The binder covers a mostly helical face of a cytochrome c domain-containing protein from Cytophagales, along with an adjoining loop. This surface mixes small and nonpolar side chains with polar and charged ones. The binder is a helical minibinder of 86 residues. All structures and binding outcomes described here come from computation, not measurement.

Target sequence: MKKTILYLFALVTFFACQTNSQTEEKSTAVGHEGWLEGTSEEKFEEVAHQLGGFSRTMVEVSYRYSELYWSGMDENWGYAEHQVEHIIEAMEDGLKRRPERAESAESFMKESIPAIEALIKKEDKEEFLKGFRALTSGCNACHAKEGESYIMIAEPEIRTSPVRF

Starting binder sequence: SNFYANYSADRQLVDKAAALMLDVVISDKYTAEEAADKFVELRGQMNSDEKADLIEMVEFMIEYYNLDDDKKAKLEEALAKLKALQ

The predicted pose of the binder on its target:
Amino acid sequence: MKKTILYLFALVTFFACQTNSQTEEKSTAVGHEGWLEGTSEEKFEEVAHQLGGFSRTMVEVSYRYSELYWSGMDENWGYAEHQVEHIIEAMEDGLKRRPERAESAESFMKESIPAIEALIKKEDKEEFLKGFRALTSGCNACHAKEGESYIMIAEPEIRTSPVRF
Amino acid sequence: SNFYANYSADRQLVDKAAALMLDVVISDKYTAEEAADKFVELRGQMNSDEKADLIEMVEFMIEYYNLDDDKKAKLEEALAKLKALQ
């Protein structure tokens, strides 16, 4: 009789621990009108999906590449530095989301970017434009390594932003 | 002047060859033999202006890239070969 009561008490305690562990997976929807649903992992996966891939990164890099060119043409070195800082940040974030691109982007990140940064600090338009030709080659090198040679980058012809100096 | 149109038309092979040269020197993606075969093919398609532009691009890399001495020496060797083929 006493041993039977001990087993029942032990079973109830054991069951309570397992029940608590089983209730960690829940669906508290969040965001505007509850668009983030599911387990915690499912919500983070959806947020990660909405952040996009490397194509999203290239949209920002493309804009800032163009603005970098015009900043050098206008000798606005503060704006040029601003653009390069944001190119770096976009590339680093994009490579974190798509690490399989890291090998192809290595020369761009380690050589092309530091070279143009150094030339921005020199504040010499002629040398900057030579450096920008090399930066453009770095863009195309990464695209070629990724089998995307049909995405050929060339220096901008027109200004597409309202920024003027 | 239309700098963009002239640049794009004249630069595609130069950019591919410069990228290949960087891959050999900096990233070790290709063996020297693999890169040499591809480079010869690309260079064989270049006109005189494109060959000169490639030389200038390699000279820029040697001067302005932050390369360790070993990688810089590899680019200088490549530059010497490019100049010898002119």

Each mutant is made from the working design, meaning the best design so far, and compared with it. Substitutions are always in the binder, and every residue numbered above 100 belongs to the target.

We begin with Y65F. The binder's Tyr65 lies in a loop just after helix 3 and rests against the target's Glu111 and Ala115. Predicted binding is weaker. The mutant cannot be placed on the target with confidence, so there are no new contacts to inspect. Phenylalanine keeps the ring and lacks only the hydroxyl, which suggests that the hydroxyl contributes, although the contacts do not show how.

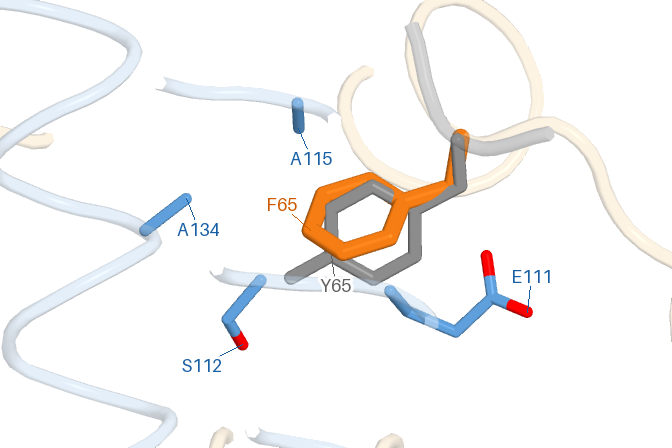
Y65F laid onto the earlier design's pose, with the old side chain in gray, the new one in orange, and target residues Glu111, Ser112, Ala115 and Ala134 in blue. Each close-up shows one of several predicted models, with close polar atoms joined by dashes; some don't hold up in repeat predictions, and the text doesn't count them.

D15K reverses a charge in helix 1, where Asp15 hydrogen-bonds to the target's Ser137 and Asn140. The calculation strongly disfavors it, and no reliable pose emerges. Lysine cannot accept hydrogen bonds as aspartate does, and its long, positive side chain may be hard to accommodate here.

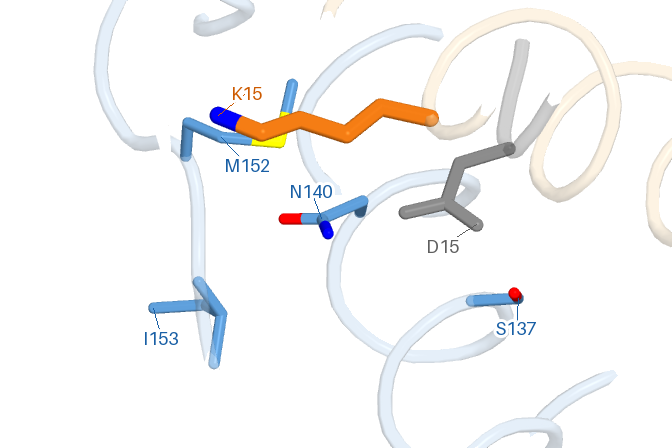
D15K laid onto the earlier pose, beside target Ser137, Asn140, Met152 and Ile153.

Y4E alters the binder's N-terminal loop, where Tyr4 only grazes the target's Glu155 and Pro156. Predicted affinity is about the same, and the substitution is not kept. Glu4 finds no lasting partner, the binder shifts, and the hydrogen bonds from Arg11 to Ser137 and from Tyr64 to Glu127 disappear. The tyrosine apparently adds little.

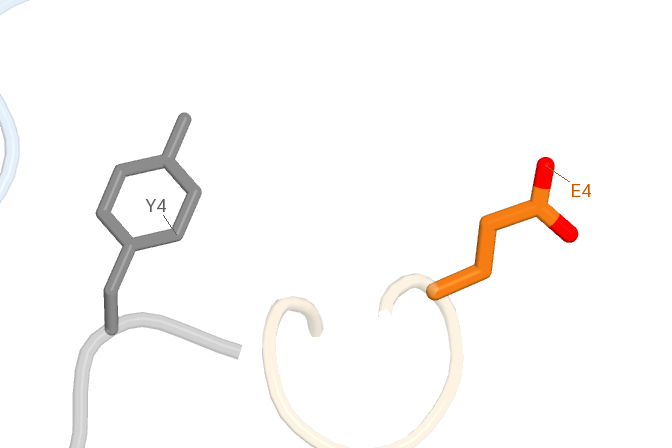
Y4E with the old binder laid onto the new pose and no target residue near enough to draw.

D15Y/Y65K changes both Asp15, the partner of Ser137 and Asn140, and Tyr65, which lies on Glu111 and Ala115. Predicted affinity is much lower, and the binder has no dependable placement. A rigid ring may be too bulky at position 15, and lysine lacks the flat packing surface of Tyr65, but their effects cannot be separated.

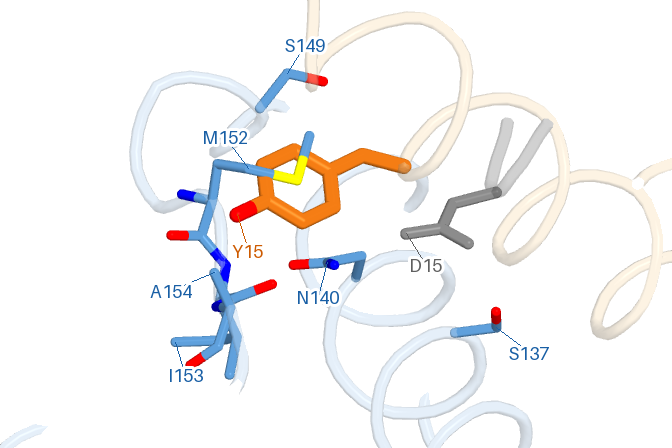
D15Y laid onto the earlier pose, among target Ser137, Asn140, Ser149, Met152, Ile153 and Ala154.

In A5E/Y65E, glutamates replace Ala5, a loop residue with no regular target contact, and Tyr65, on Glu111 and Ala115. The pair is computed to be highly unfavorable, leaving the pose uncertain. Trading a ring for a negative charge beside Glu111 is a plausible cause, though Glu5 may share the responsibility.

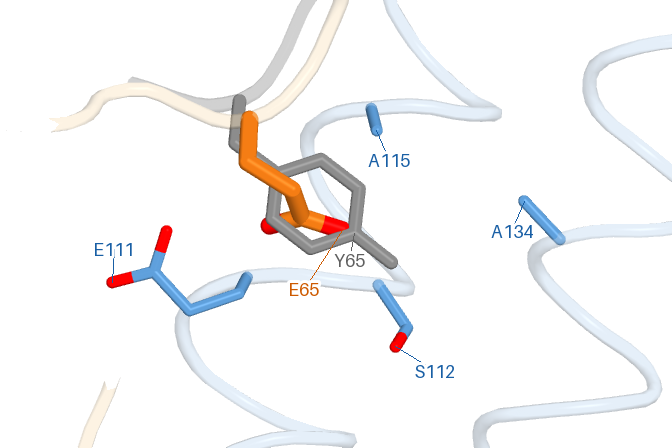
Y65E with target Glu111, Ser112, Ala115 and Ala134.

D23E/E56R lengthens Asp23 in helix 1, which forms a salt bridge with the target's Lys145, and reverses the charge of Glu56 in helix 3, which brushes Arg133. Binding is predicted to be much weaker. With no trustworthy pose, we can only infer why: Arg56 may repel Arg133, and the longer acid may meet Lys145 less well.

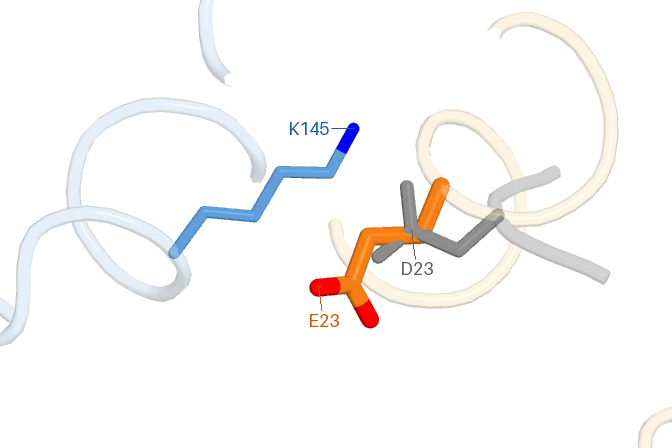
D23E laid onto the earlier pose, next to target Lys145.

D15M puts methionine in place of the aspartate that hydrogen-bonds to Ser137 and Asn140. Predicted affinity is much higher, and this mutant becomes the working design. Met15 nestles among the target's Asn140, His143, Ala144, Ser149 and Met152. The binder shifts, bringing Val14 onto Met152 and Ala18 onto Asn140 and Ala141, while Arg11 loses its bond to Ser137 and Ala19 leaves Ala141. This site, where the target's helix meets its loop, seems to suit a flexible, nonpolar side chain. Lysine has similar reach but is charged, and tyrosine is wider and stiffer.

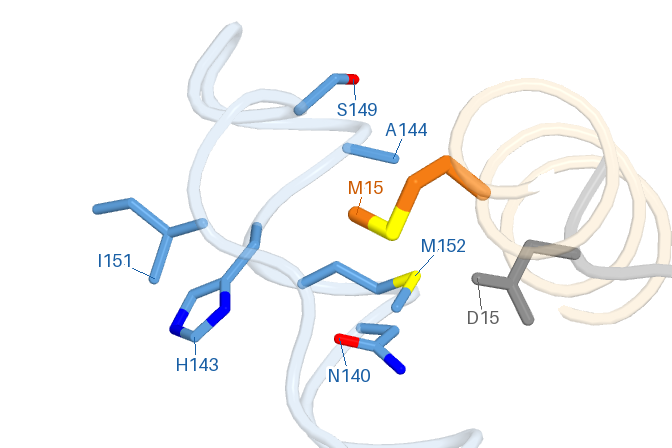
D15M with the old binder laid onto the new pose, among target Asn140, His143, Ala144, Ser149, Ile151 and Met152.

Farther along helix 1, L22S replaces a leucine that leans on the target's Ala141 and Lys145. The calculation favors this substitution, and it is carried forward. Ser22 hydrogen-bonds to Ser107 and Lys145, while Ala18 gains contact with Ser137 and Ile26 with Glu106 and Lys110. A small hydroxyl side chain probably suits these polar neighbors and lets the helix settle closer.

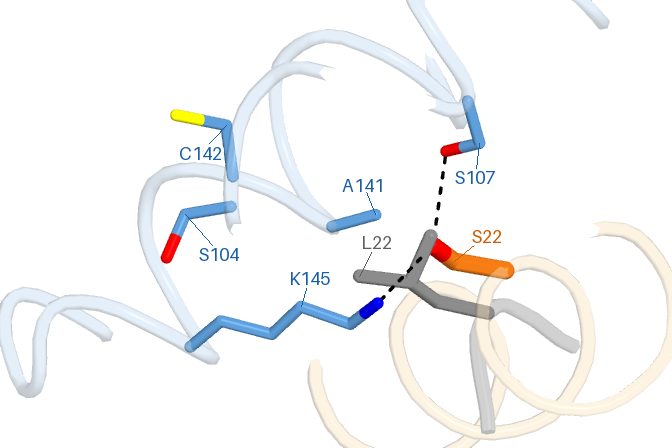
L22S with target Ser104, Ser107, Ala141, Cys142 and Lys145.

L67F enlarges Leu67, which sits in the loop after helix 3 and has only glancing contact with Glu111. Predicted binding is far weaker. Phe67 hardly engages Glu111 either. Elsewhere, Val25 gains contact with Glu111, but Ser22 loses its bond to Ser107 and Ile26 leaves Lys110. The effect may be indirect, with the larger ring disturbing the binder's own packing.

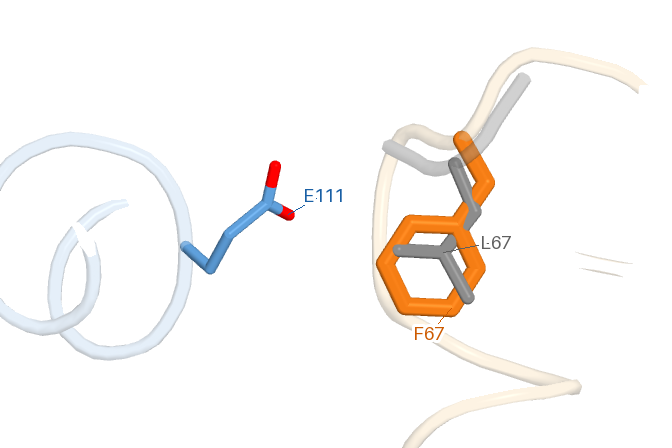
L67F beside target Glu111.

F3R/V14A changes Phe3, a loop residue that by now has no persistent target contact, and Val14 in helix 1, which touches Met152. Predicted affinity is essentially unchanged, so the working design stays. Arg3 remains unengaged, and Ala14 still reaches Met152, suggesting that a methyl group is enough there.

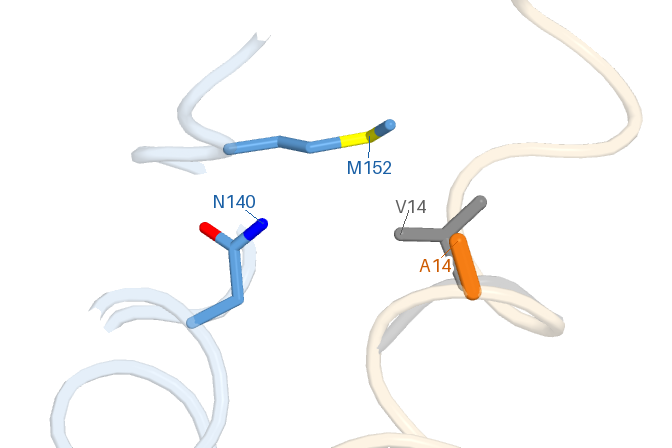
V14A with target Asn140 and Met152.

I26S replaces an isoleucine in helix 1 that lies against the target's Glu106, Ser107 and Lys110. The change is computed to be roughly neutral and is not adopted. Ser26 touches only Ser107. The lost contacts set a nonpolar side chain against charged ones, so they may be worth little.

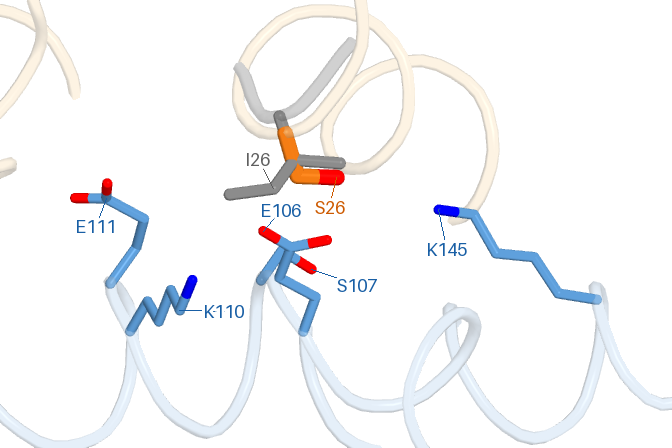
I26S with target Glu106, Ser107, Lys110, Glu111 and Lys145.

Y7Q/D23S alters Tyr7, a loop residue with no stable contact in the current pose, and Asp23, the salt-bridge partner of Lys145. This mutant is strongly disfavored by the calculation. Neither new residue holds on to the target. Ser22 also loses its bonds to Ser107 and Lys145, and Ala18 leaves Ser137. Removing the charge opposite Lys145 is the likelier cause, but neither substitution is tested alone.

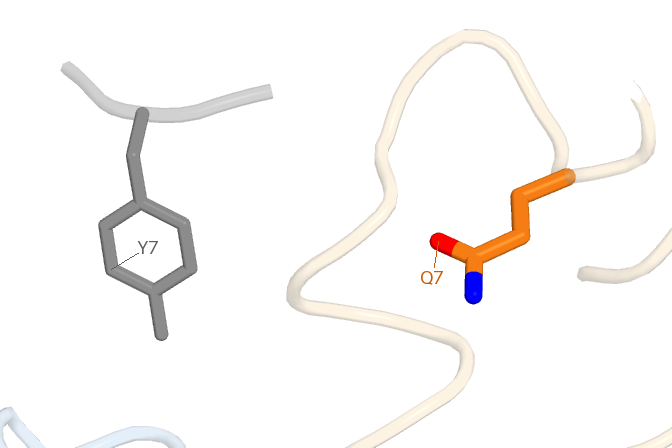
Y7Q with the old binder laid onto the new pose and no target residue within drawing range.

E56D shortens Glu56, which now forms a salt bridge with the target's Arg133. Predicted binding stays about level, and Glu56 is retained. Asp56 no longer reaches the target and Tyr65 loses a contact with Ala134, but the binder's Asp53 takes over the bridge to Arg133. Neighboring acids on helix 3 appear able to stand in for each other.

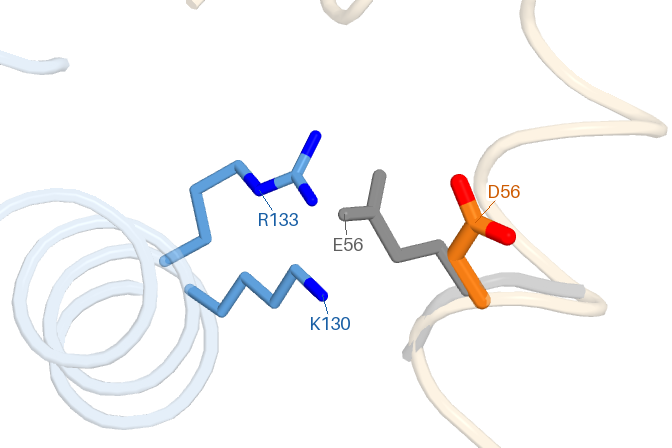
E56D with target Lys130 and Arg133.

Y4F/I26S removes the hydroxyl of Tyr4, currently without a steady target contact, and again replaces the isoleucine on Glu106, Ser107 and Lys110. Predicted binding is stronger, and both substitutions enter the working design. Phe4 skims Arg133, Thr136, Ser137, Asn140 and Ile153, and Ser26 touches Ser107. The binder's Asn2 gains hydrogen bonds to Arg133 and Glu155, Ala5 meets Thr136, and Tyr65 leaves Ala134. Because I26S alone is neutral, the gain points to Y4F, at least alongside Ser26. The less polar ring may help the N-terminal loop lie against the target.

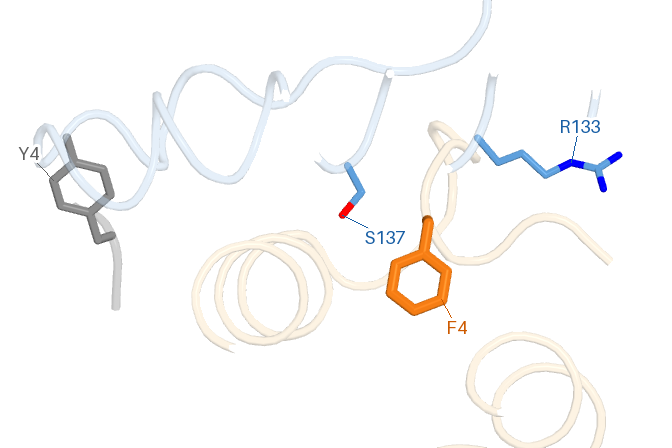
Y4F with the old binder laid onto the new pose, near target Arg133 and Ser137.

M15D/E56S replaces Met15, in its site between Asn140 and Met152, and Glu56, which touches Lys130 and pairs with Arg133. Predicted affinity is far lower. Asp15 hydrogen-bonds to Ser149 but gives up the rest of methionine's packing, and Ser56 has no lasting contact. The bonds from Asn2 to Arg133 and from Ser22 to Ser107 also go. The earlier D15M result implicates the loss of methionine, though the missing salt bridge may add to the cost.

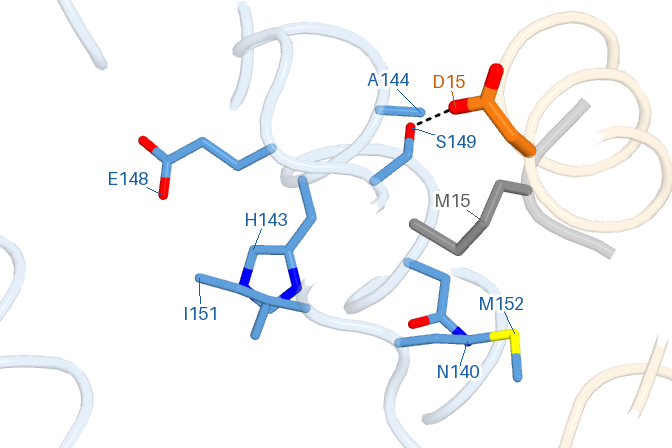
M15D among target Asn140, His143, Ala144, Glu148, Ser149, Ile151 and Met152.

Y65N puts a small amide in place of the ring lying across Glu111, Ser112 and Ala115. It is computed to be very unfavorable. Asn65 still touches Glu111 and hydrogen-bonds to the backbone of Ser112, and Tyr64 gains contact with Gly131. However, Phe60 leaves Ala115, and the distant Asn2 loses its bonds to Arg133 and Glu155. A new hydrogen bond apparently cannot replace the ring's broad packing.

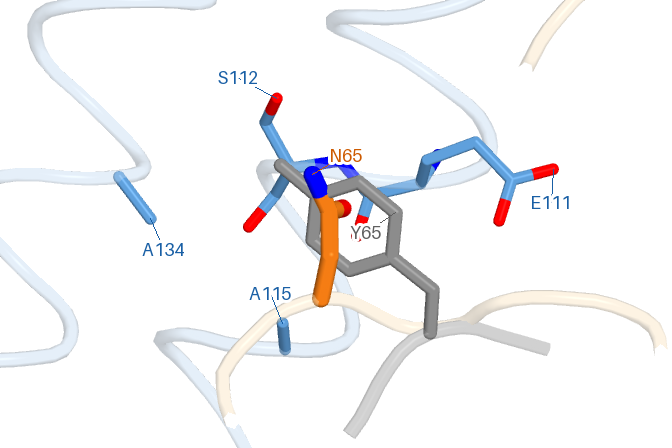
Y65N with target Glu111, Ser112, Ala115 and Ala134.

The best design of the series carries Y4F/D15M/L22S/I26S. Its interface is modelled with confidence, and its predicted affinity is much higher than that of the starting binder.

Final binder sequence: SNFFANYSADRQLVMKAAALMSDVVSSDKYTAEEAADKFVELRGQMNSDEKADLIEMVEFMIEYYNLDDDKKAKLEEALAKLKALQ

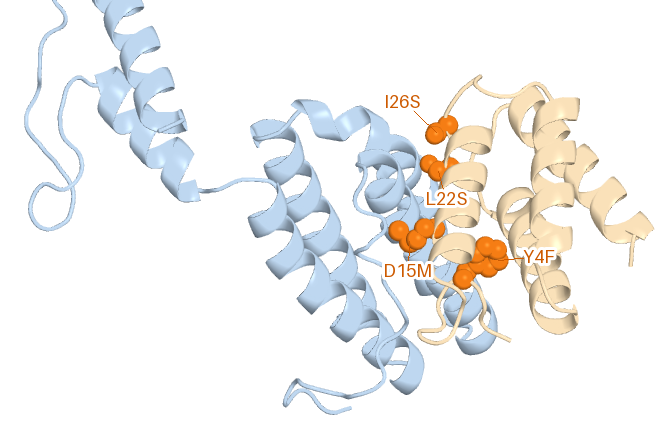
The final complex, with the target in pale blue, the binder in pale orange, and side chains that differ from the start as orange spheres.

What does this target want from a binder? On helix 1, the predictions favor a flexible, nonpolar methionine at position 15, packed among the target's Asn140, His143, Ala144, Ser149 and Met152. They also favor a small hydrogen-bonding serine at position 22, facing Ser107 and Lys145. Keeping Asp23 opposite Lys145 looks advisable, although that evidence comes only from double mutants.

On helix 3, the favored design has an acid within reach of Arg133. Met57, Phe60 and Tyr64 cover the patch around the target's Ala115, Leu119 and Ala134, though no mutant tests them. In the loops, the predictions favor tyrosine at position 65, with both ring and hydroxyl, and phenylalanine at position 4, alongside Asn2 bonded to Arg133 and Glu155. Positions 3, 14 and 26 appear tolerant of the substitutions tried.

The predictions argue against a charge at position 15, against replacing Tyr65, and against a bulky ring at position 67, even though that residue scarcely meets the target.